Fitting a minibinder to a bacterial uracil-DNA glycosylase-like protein

The starting design is a 63-residue minibinder that lays its second helix across a bacterial uracil-DNA glycosylase-like domain-containing protein, with some support from its first helix. Every structure here is a computed model of the two proteins together, and every outcome is a prediction drawn from such models, not a measurement.

Target sequence: MREYHLIEPVYNKSSKILILGSFPSVKSREANFFYHHPQNRFWKILANIYNTELPETIIEKKEFLINQHIAVWDVIASCEIKGSSDSSITNVEVNDLKKIIDQSQITHIYTNGNLADRLYHRYFDEIIDLPVTKLPSSSPANASYSLTKLISFWKEIKSL

Starting binder: QPPDYYFEDGKLVLDPNFAGRLAELMEKQRQGLLTDDDMVELDAAFEQWMLGQLDEEDRRAAQ

Here is the predicted structure of the unmutated complex.
């Protein structure tokens, strides 16, 4: 079965950092926008760090990212999953991260969680020469990290 | 032939790849039956399965 990432990246020529996930959640794919599951803490983290109201609509979320010079995308564009005893990820297609980096002012990459970090280093280490920092995942599955603890780690993204 | 689960000290332990549970959740997705909690579990199961595949590939490459 092949899974597709159809969500357009959020960025423009003024974007300064890239926050990179692995592959969009089920809820995000349904909404066609990043981090849309109501239990995902991504937007609450950002609103806290930037001392703003929580963006709620997709338009507000896009405007927030653009205004704060934050680009958002994921590593995987599509992949196939084989359900067998020798299961493997096959035919992985990655997003063209270099294209958006070359069209912007991105100078630092932040990987949202362990999987995004592992995938980034596997596919882009030899292609992209930028500093990369792994952040604790904003996902509700990362239950050991409270919102306060996530914010303390994520504050790094606001460096000028 | 690795199983999707095994017993350790009489306890059921699910294989880190969770291939059987992942397949169940993907079928619920196909049928439109996922709850919000199911969606969190599906995403976590997929992430765990992918990390396991990457760990295995890294182990093979280090030989």
């Amino acid at each position: 079965m092949r899974e597709y990432h159809l969500i357009e990246p959020v960025y423009n020529k003024s974007s300064k950092i890239l926050i990179l996930g692995s592959f969009p959640s089920v809820k995000s794919r349904e909404a066609n926008f990043f981090y849309h599951h109501p239990q995902n803490r991504f937007w609450k983290i950002l609103a806290n760090i930037y001392n703003t109201e929580l963006p709620e609509t997709i338009i507000e979320k896009k405007e927030f990212l653009i205004n704060q010079h934050i680009a958002v995308w994921d590593v995987i564009a599509s992949c196939e999953i084989k359900g067998s005893s020798d299961s493997s990820i096959t035919n992985v297609e990655v997003n063209d991260l270099k294209k958006i980096i070359d069209q912007s002012q991105i100078t630092h990459i932040y990987t949202n969680g362990n999987l995004a970090d592992r995938l980034y280093h596997r596919y882009f280490d030899e292609i992209i020469d930028l500093p990369v920092t792994k952040l604790p995942s904003s996902s509700p599955a990362n239950a050991s990290y409270s919102l306060t603890k996530l914010i303390s780690f994520w504050k790094e993204i606001k460096s000028l | 032939q690795p199983p999707d689960y095994y017993f350790e000290d009489g306890k059921l332990v699910l294989d880190p790849n969770f291939a059987g549970r992942l397949a169940e959740l993907m079928e619920k997705q196909r049928q439109g039956l996922l709850t919000d909690d199911d969606m969190v579990e599906l995403d976590a199961a997929f992430e765990q399965w992918m990390l396991g595949q990457l760990d295995e590939e890294d182990r093979r490459a280090a030989q």

Early in the second helix, binder Asp36 forms a salt bridge with target Lys27. In the middle, binder Phe46 and Met50 meet the target's hydrophobic Phe23, Ile76, Ile81 and Leu115. At the far end, acidic binder residues pair with target Arg118 and Arg122. Each variant is built on and compared with the best design so far, called the reference.

What happens when D43N turns an acid in the second helix into an amide? The prediction is essentially unchanged. Although the binder shifts, its Asn43 still rests against target Ser25 and hydrogen-bonds to the backbone of target Val26. A neutral side chain apparently does this job as well as a charged one.

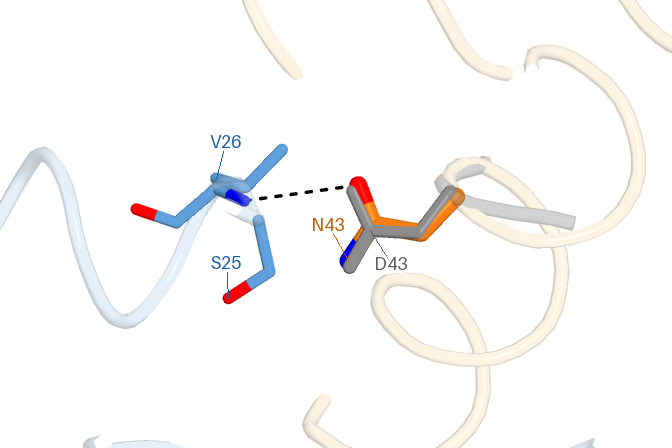
D43N beside target Ser25 and Val26, with the old side chain gray, the new one orange and target residues blue. These views use one predicted model apiece and draw its polar contacts as dashes; a bond that most other predictions lack is treated as absent in the text.

How does the same helix take D43P/L51V? The pair is predicted to destabilize the complex. Binder Asp43 supplies that hydrogen bond and Leu51 contacts target Leu115, but the variant cannot be placed reliably. Proline cannot make the side-chain bond, and both proline and valine suit helices poorly, so either substitution could be responsible.

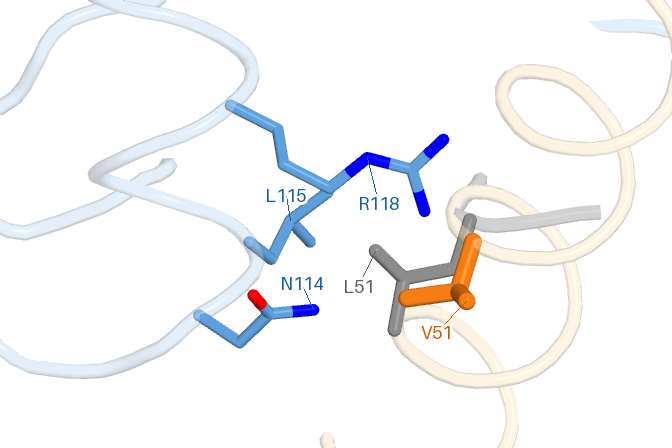
L51V with target Asn114, Leu115 and Arg118.

What about L54D/D58A, toward the end of that helix? This is a large predicted loss. In the reference, binder Leu54 lies against target Arg118, Leu119 and Arg122, while binder Asp58 pairs with that same Arg118. No dependable arrangement emerges for the variant, plausibly because it gives up a hydrophobic contact and a salt bridge together.

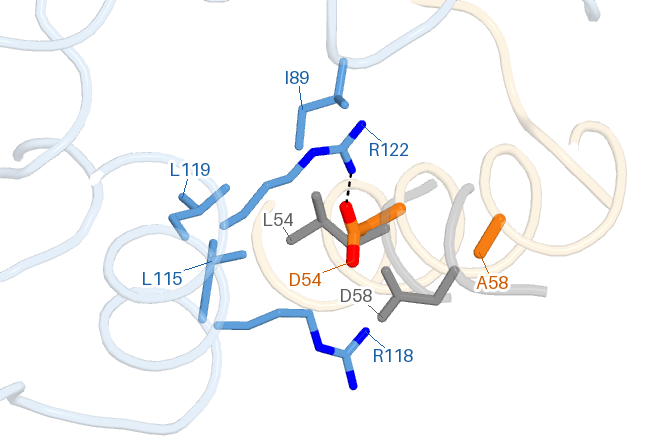
L54D/D58A among target Ile89, Leu115, Arg118, Leu119 and Arg122.

Does Q29H, in the first helix, make a difference? It comes out about level. Binder Gln29 only grazes target Glu3, Val26 and Arg29, and histidine is similarly peripheral, brushing target Val26 and Glu30.

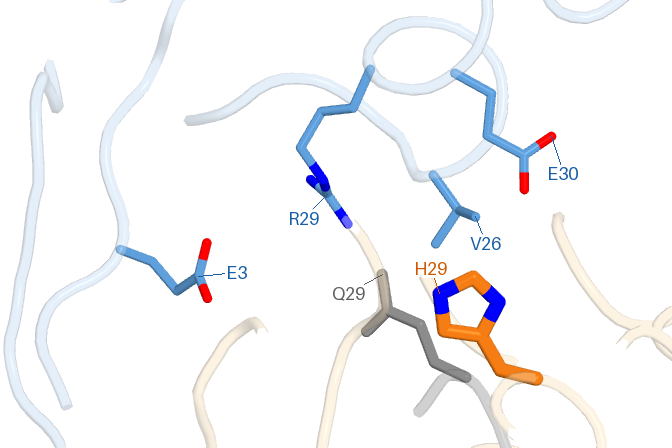
Q29H near target Glu3, Val26, Arg29 and Glu30.

And L54E on its own? It is expected to be a weaker binder. An acid might seem a natural partner for target Arg118 and Arg122, yet the model finds no convincing placement. The likely reason is that binder Leu54 offers nonpolar surface to target Leu119 and the arginines' hydrocarbon stems, which glutamate replaces poorly.

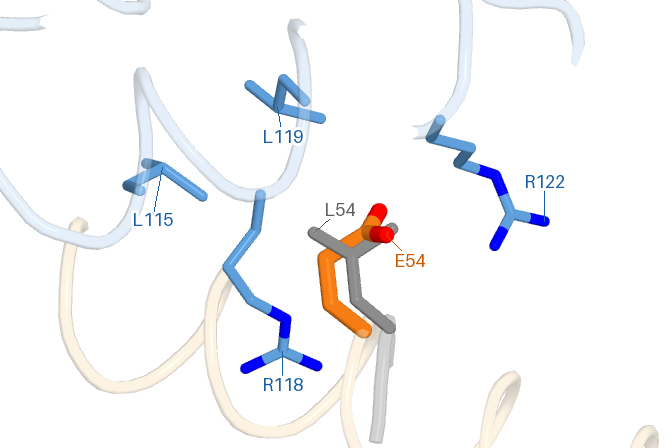
L54E with target Leu115, Arg118, Leu119 and Arg122.

What does a large aromatic ring do in Q29Y? The computed outcome hardly moves, and the starting design remains the reference. Binder Tyr29 settles against target Val26 more fully than glutamine does, but the added contact brings no evident benefit.

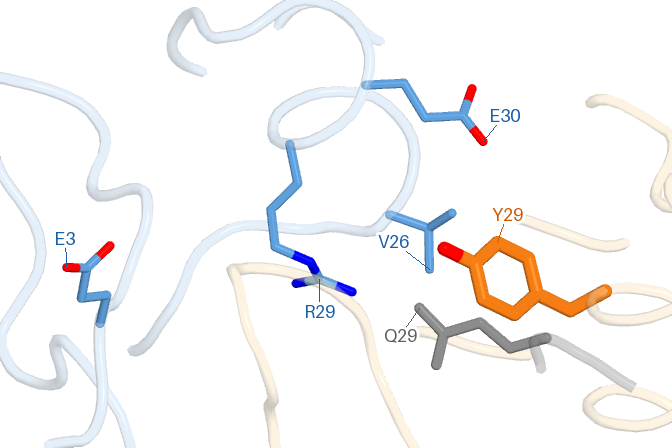
Q29Y near target Glu3, Val26, Arg29 and Glu30.

What follows when W49I puts a smaller side chain in the middle of the second helix? It is predicted to stabilize the complex and becomes the reference. Binder Trp49 spans target Ile81, Ser87 and Ser88, whereas isoleucine engages target Ile89. Binder Phe46 now reaches that residue too, and binder Gln53 hydrogen-bonds to its backbone, although binder Leu54 and Glu57 lose packing against target Arg122. The smaller side chain may let the helix seat better around target Ile89.

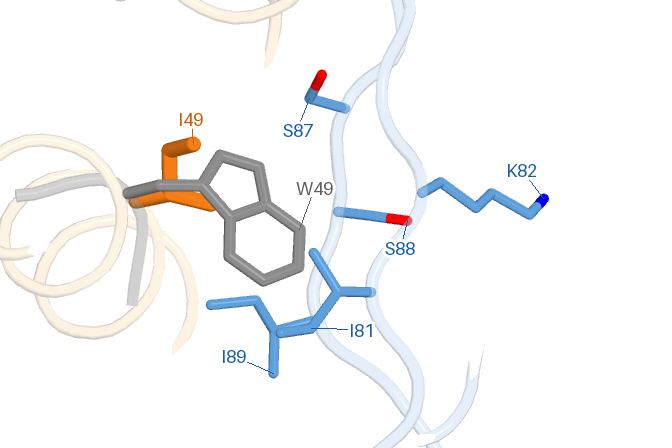
W49I with target Ile81, Lys82, Ser87, Ser88 and Ile89.

With Ile49 in the binder, how does Q29R fare? It shows neither a predicted gain nor a loss. Binder Arg29 replaces glancing contacts with a salt bridge to target Glu3, but sits near the target's own positively charged Arg29. Binder Met26 also loses contact with target Ile81 and Gly83, so these effects may cancel.

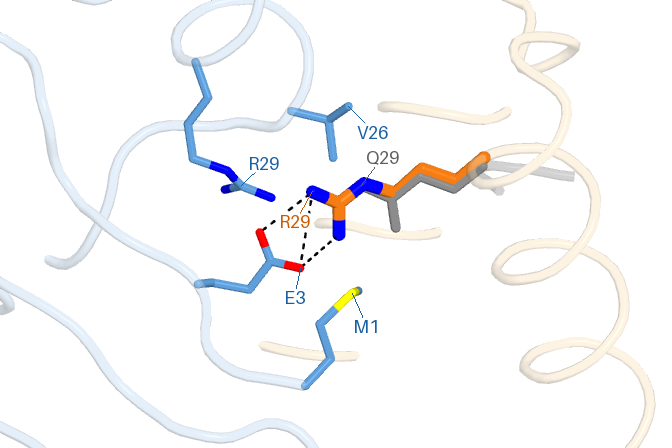
Q29R near target Met1, Glu3, Val26 and Arg29.

What if a substitution in the binder's second strand joins it, giving L14F/Q29R? The pair comes out ahead in the prediction, and both are carried forward. Binder Arg29 has the same charged neighbors as before, while Phe14 only skims target Ser87, which Leu14 contacts more fully. Binder Met50 and Leu51 lose contact with target Ile76 and Asn114, respectively. Since Q29R alone is neutral, Phe14 seems to matter, by itself or with the arginine, but the contacts do not explain how.

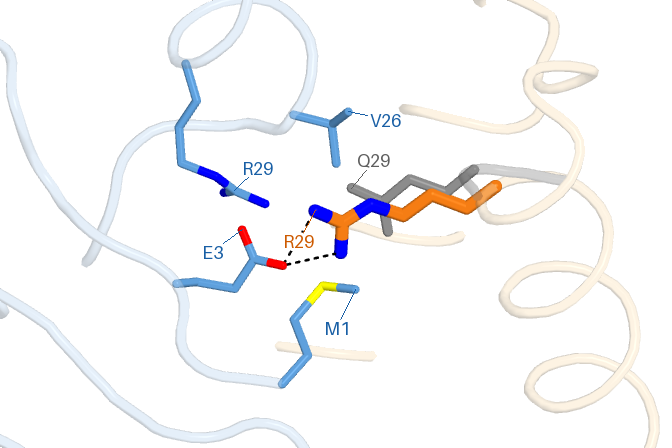
Q29R, from L14F/Q29R, with target Met1, Glu3, Val26 and Arg29.

How does a positive charge do at position 54, as L54R? It is computed to be strongly unfavorable. Binder Arg54 keeps leucine's contact with target Leu119, loses the one with target Arg118, and brings like charge close to target Arg122. Binder Met50 regains target Ile76, but binder Phe46 loses target Phe23 and Cys79. Repulsion may contribute, though losses with both signs of charge suggest that the position needs a nonpolar side chain.

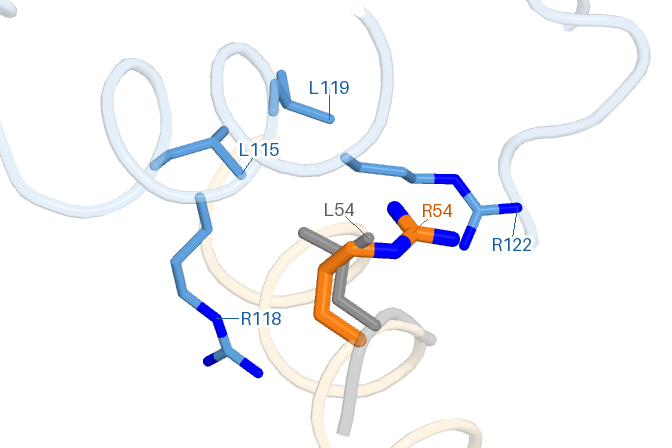
L54R with target Leu115, Arg118, Leu119 and Arg122.

Back in the first helix, what does L22F bring? It gives a predicted gain and joins the reference. Binder Leu22 scarcely reaches target Ser87, whereas phenylalanine lies against target Ile81, Gly83 and Ser87. Glycine leaves its backbone accessible, and the broad ring probably covers surface that leucine is too small to reach.

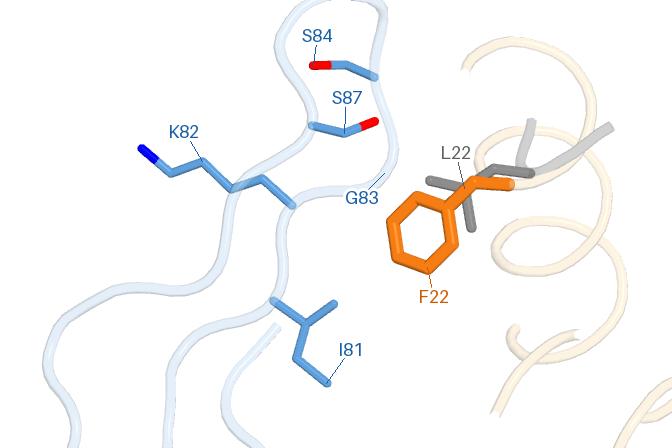
L22F with target Ile81, Lys82, Gly83, Ser84 and Ser87.

Does D37T, early in the second helix, change anything? The prediction stays about even. Binder Asp37 hydrogen-bonds to target Gln39, while threonine finds no consistent partner. That bond appears dispensable, as polar contacts competing with water often are.

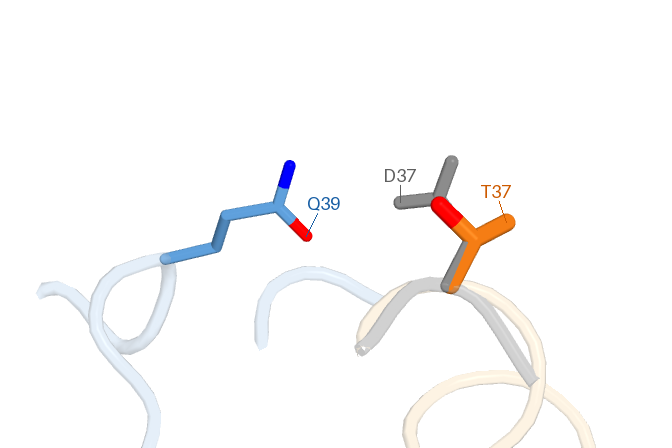
D37T beside target Gln39.

What about one substitution in each helix, A23E/M39A? The variant roughly ties with the reference. Binder Glu23 contacts target Gly83 and Ser84, where alanine only brushes the glycine. Binder Ala39 keeps methionine's contact with target Lys27 but loses target Val26, and binder Met26 loses target Gly83. These changes may offset each other, or each may matter little.

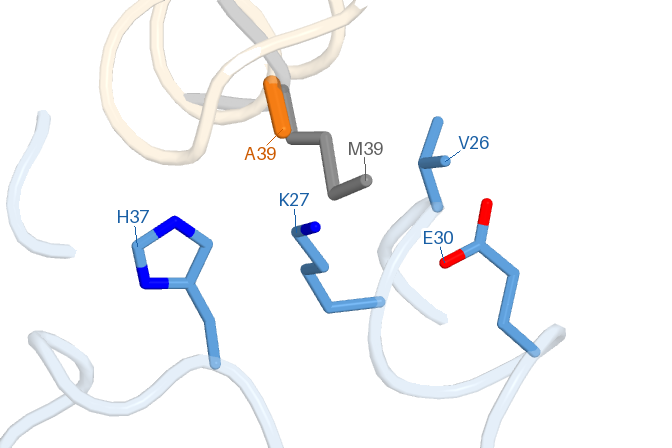
M39A with target Val26, Lys27, Glu30 and His37.

What happens when F22Q exchanges the ring for a polar amide? It comes out far behind in the prediction. Binder Gln22 hydrogen-bonds to target Ser87 but gives up the ring's packing across target Ile81, Gly83 and Ser87. New contacts from binder Met26 to target Lys82 and binder Ile49 to target Ser87 do not compensate. Taken with L22F, this suggests that broad nonpolar coverage is what counts here.

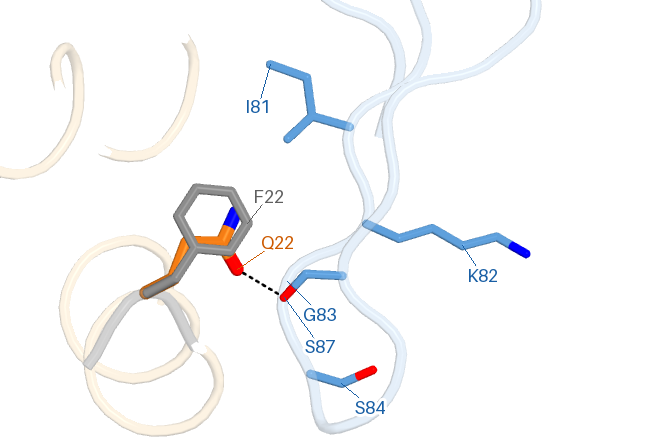
F22Q with target Ile81, Lys82, Gly83, Ser84 and Ser87.

How does the second helix respond to E47H/D58E? There is no appreciable predicted change. Binder His47 leans on target Leu115 as glutamate does, and binder Glu58 preserves the salt bridge to target Arg118. Binder Glu57 adds packing against target Arg122, but the substitutions themselves seem simply to fill the old roles.

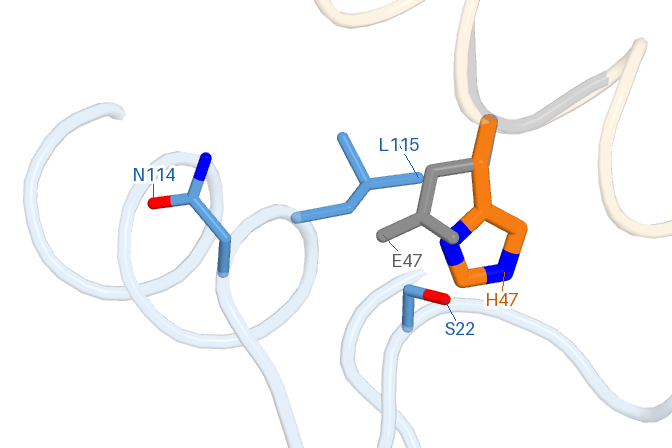
E47H near target Ser22, Asn114 and Leu115.

And if D58L removes the charge at position 58? This too is computed to be about neutral. Binder Leu58 loses the salt bridge and only grazes target Arg118, while binder Glu57 again gains packing against target Arg122. The bridge may be expendable because binder Asp55 also pairs with target Arg118. This hints that L54D is the costlier half of L54D/D58A, though neither half is tested alone.

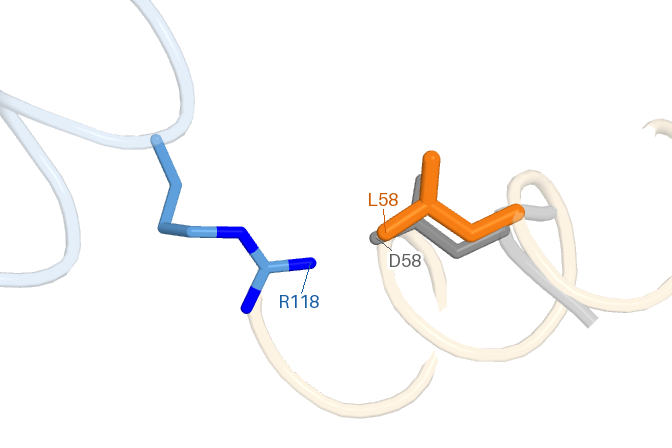
D58L beside target Arg118.

The best design overall carries L14F/L22F/Q29R/W49I. Its interface is modeled with confidence, and it is expected to be a much stronger binder than the starting design.

Final binder: QPPDYYFEDGKLVFDPNFAGRFAELMEKRRQGLLTDDDMVELDAAFEQIMLGQLDEEDRRAAQ

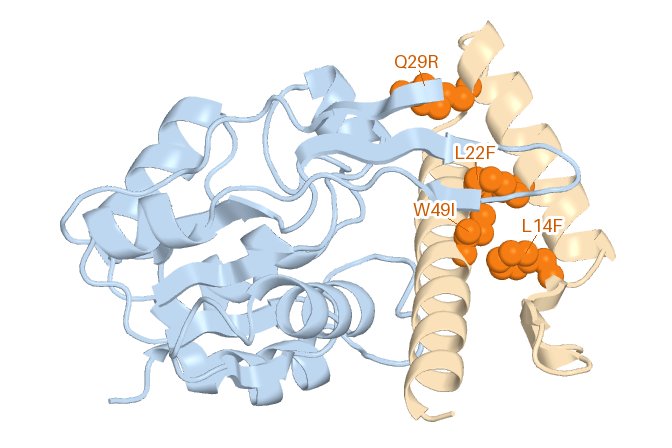
The final complex, with the target pale blue, the binder pale orange and side chains that differ from the start as orange spheres.

For this target, the predictions favor well-fitted hydrophobic side chains: an aromatic ring at binder position 22 over target Ile81, Gly83 and Ser87, isoleucine in preference to tryptophan at 49 beside target Ile89, and leucine at 54 against target Arg118 and Leu119. Binder Phe14 and Arg29 are favored as a pair. Binder Phe46 and Met50 form the modeled hydrophobic center, supported by polar contacts from binder Asp36, Gln53, Asp55 and Glu57, although none of these is tested by substitution.

The predictions tolerate losing the polar contact at binder position 37 or 58, and accept either acid or amide at 43. They disfavor glutamine at 22, proline at 43 combined with valine at 51, and charge of either sign at 54, however inviting the target's nearby arginines make an acid look.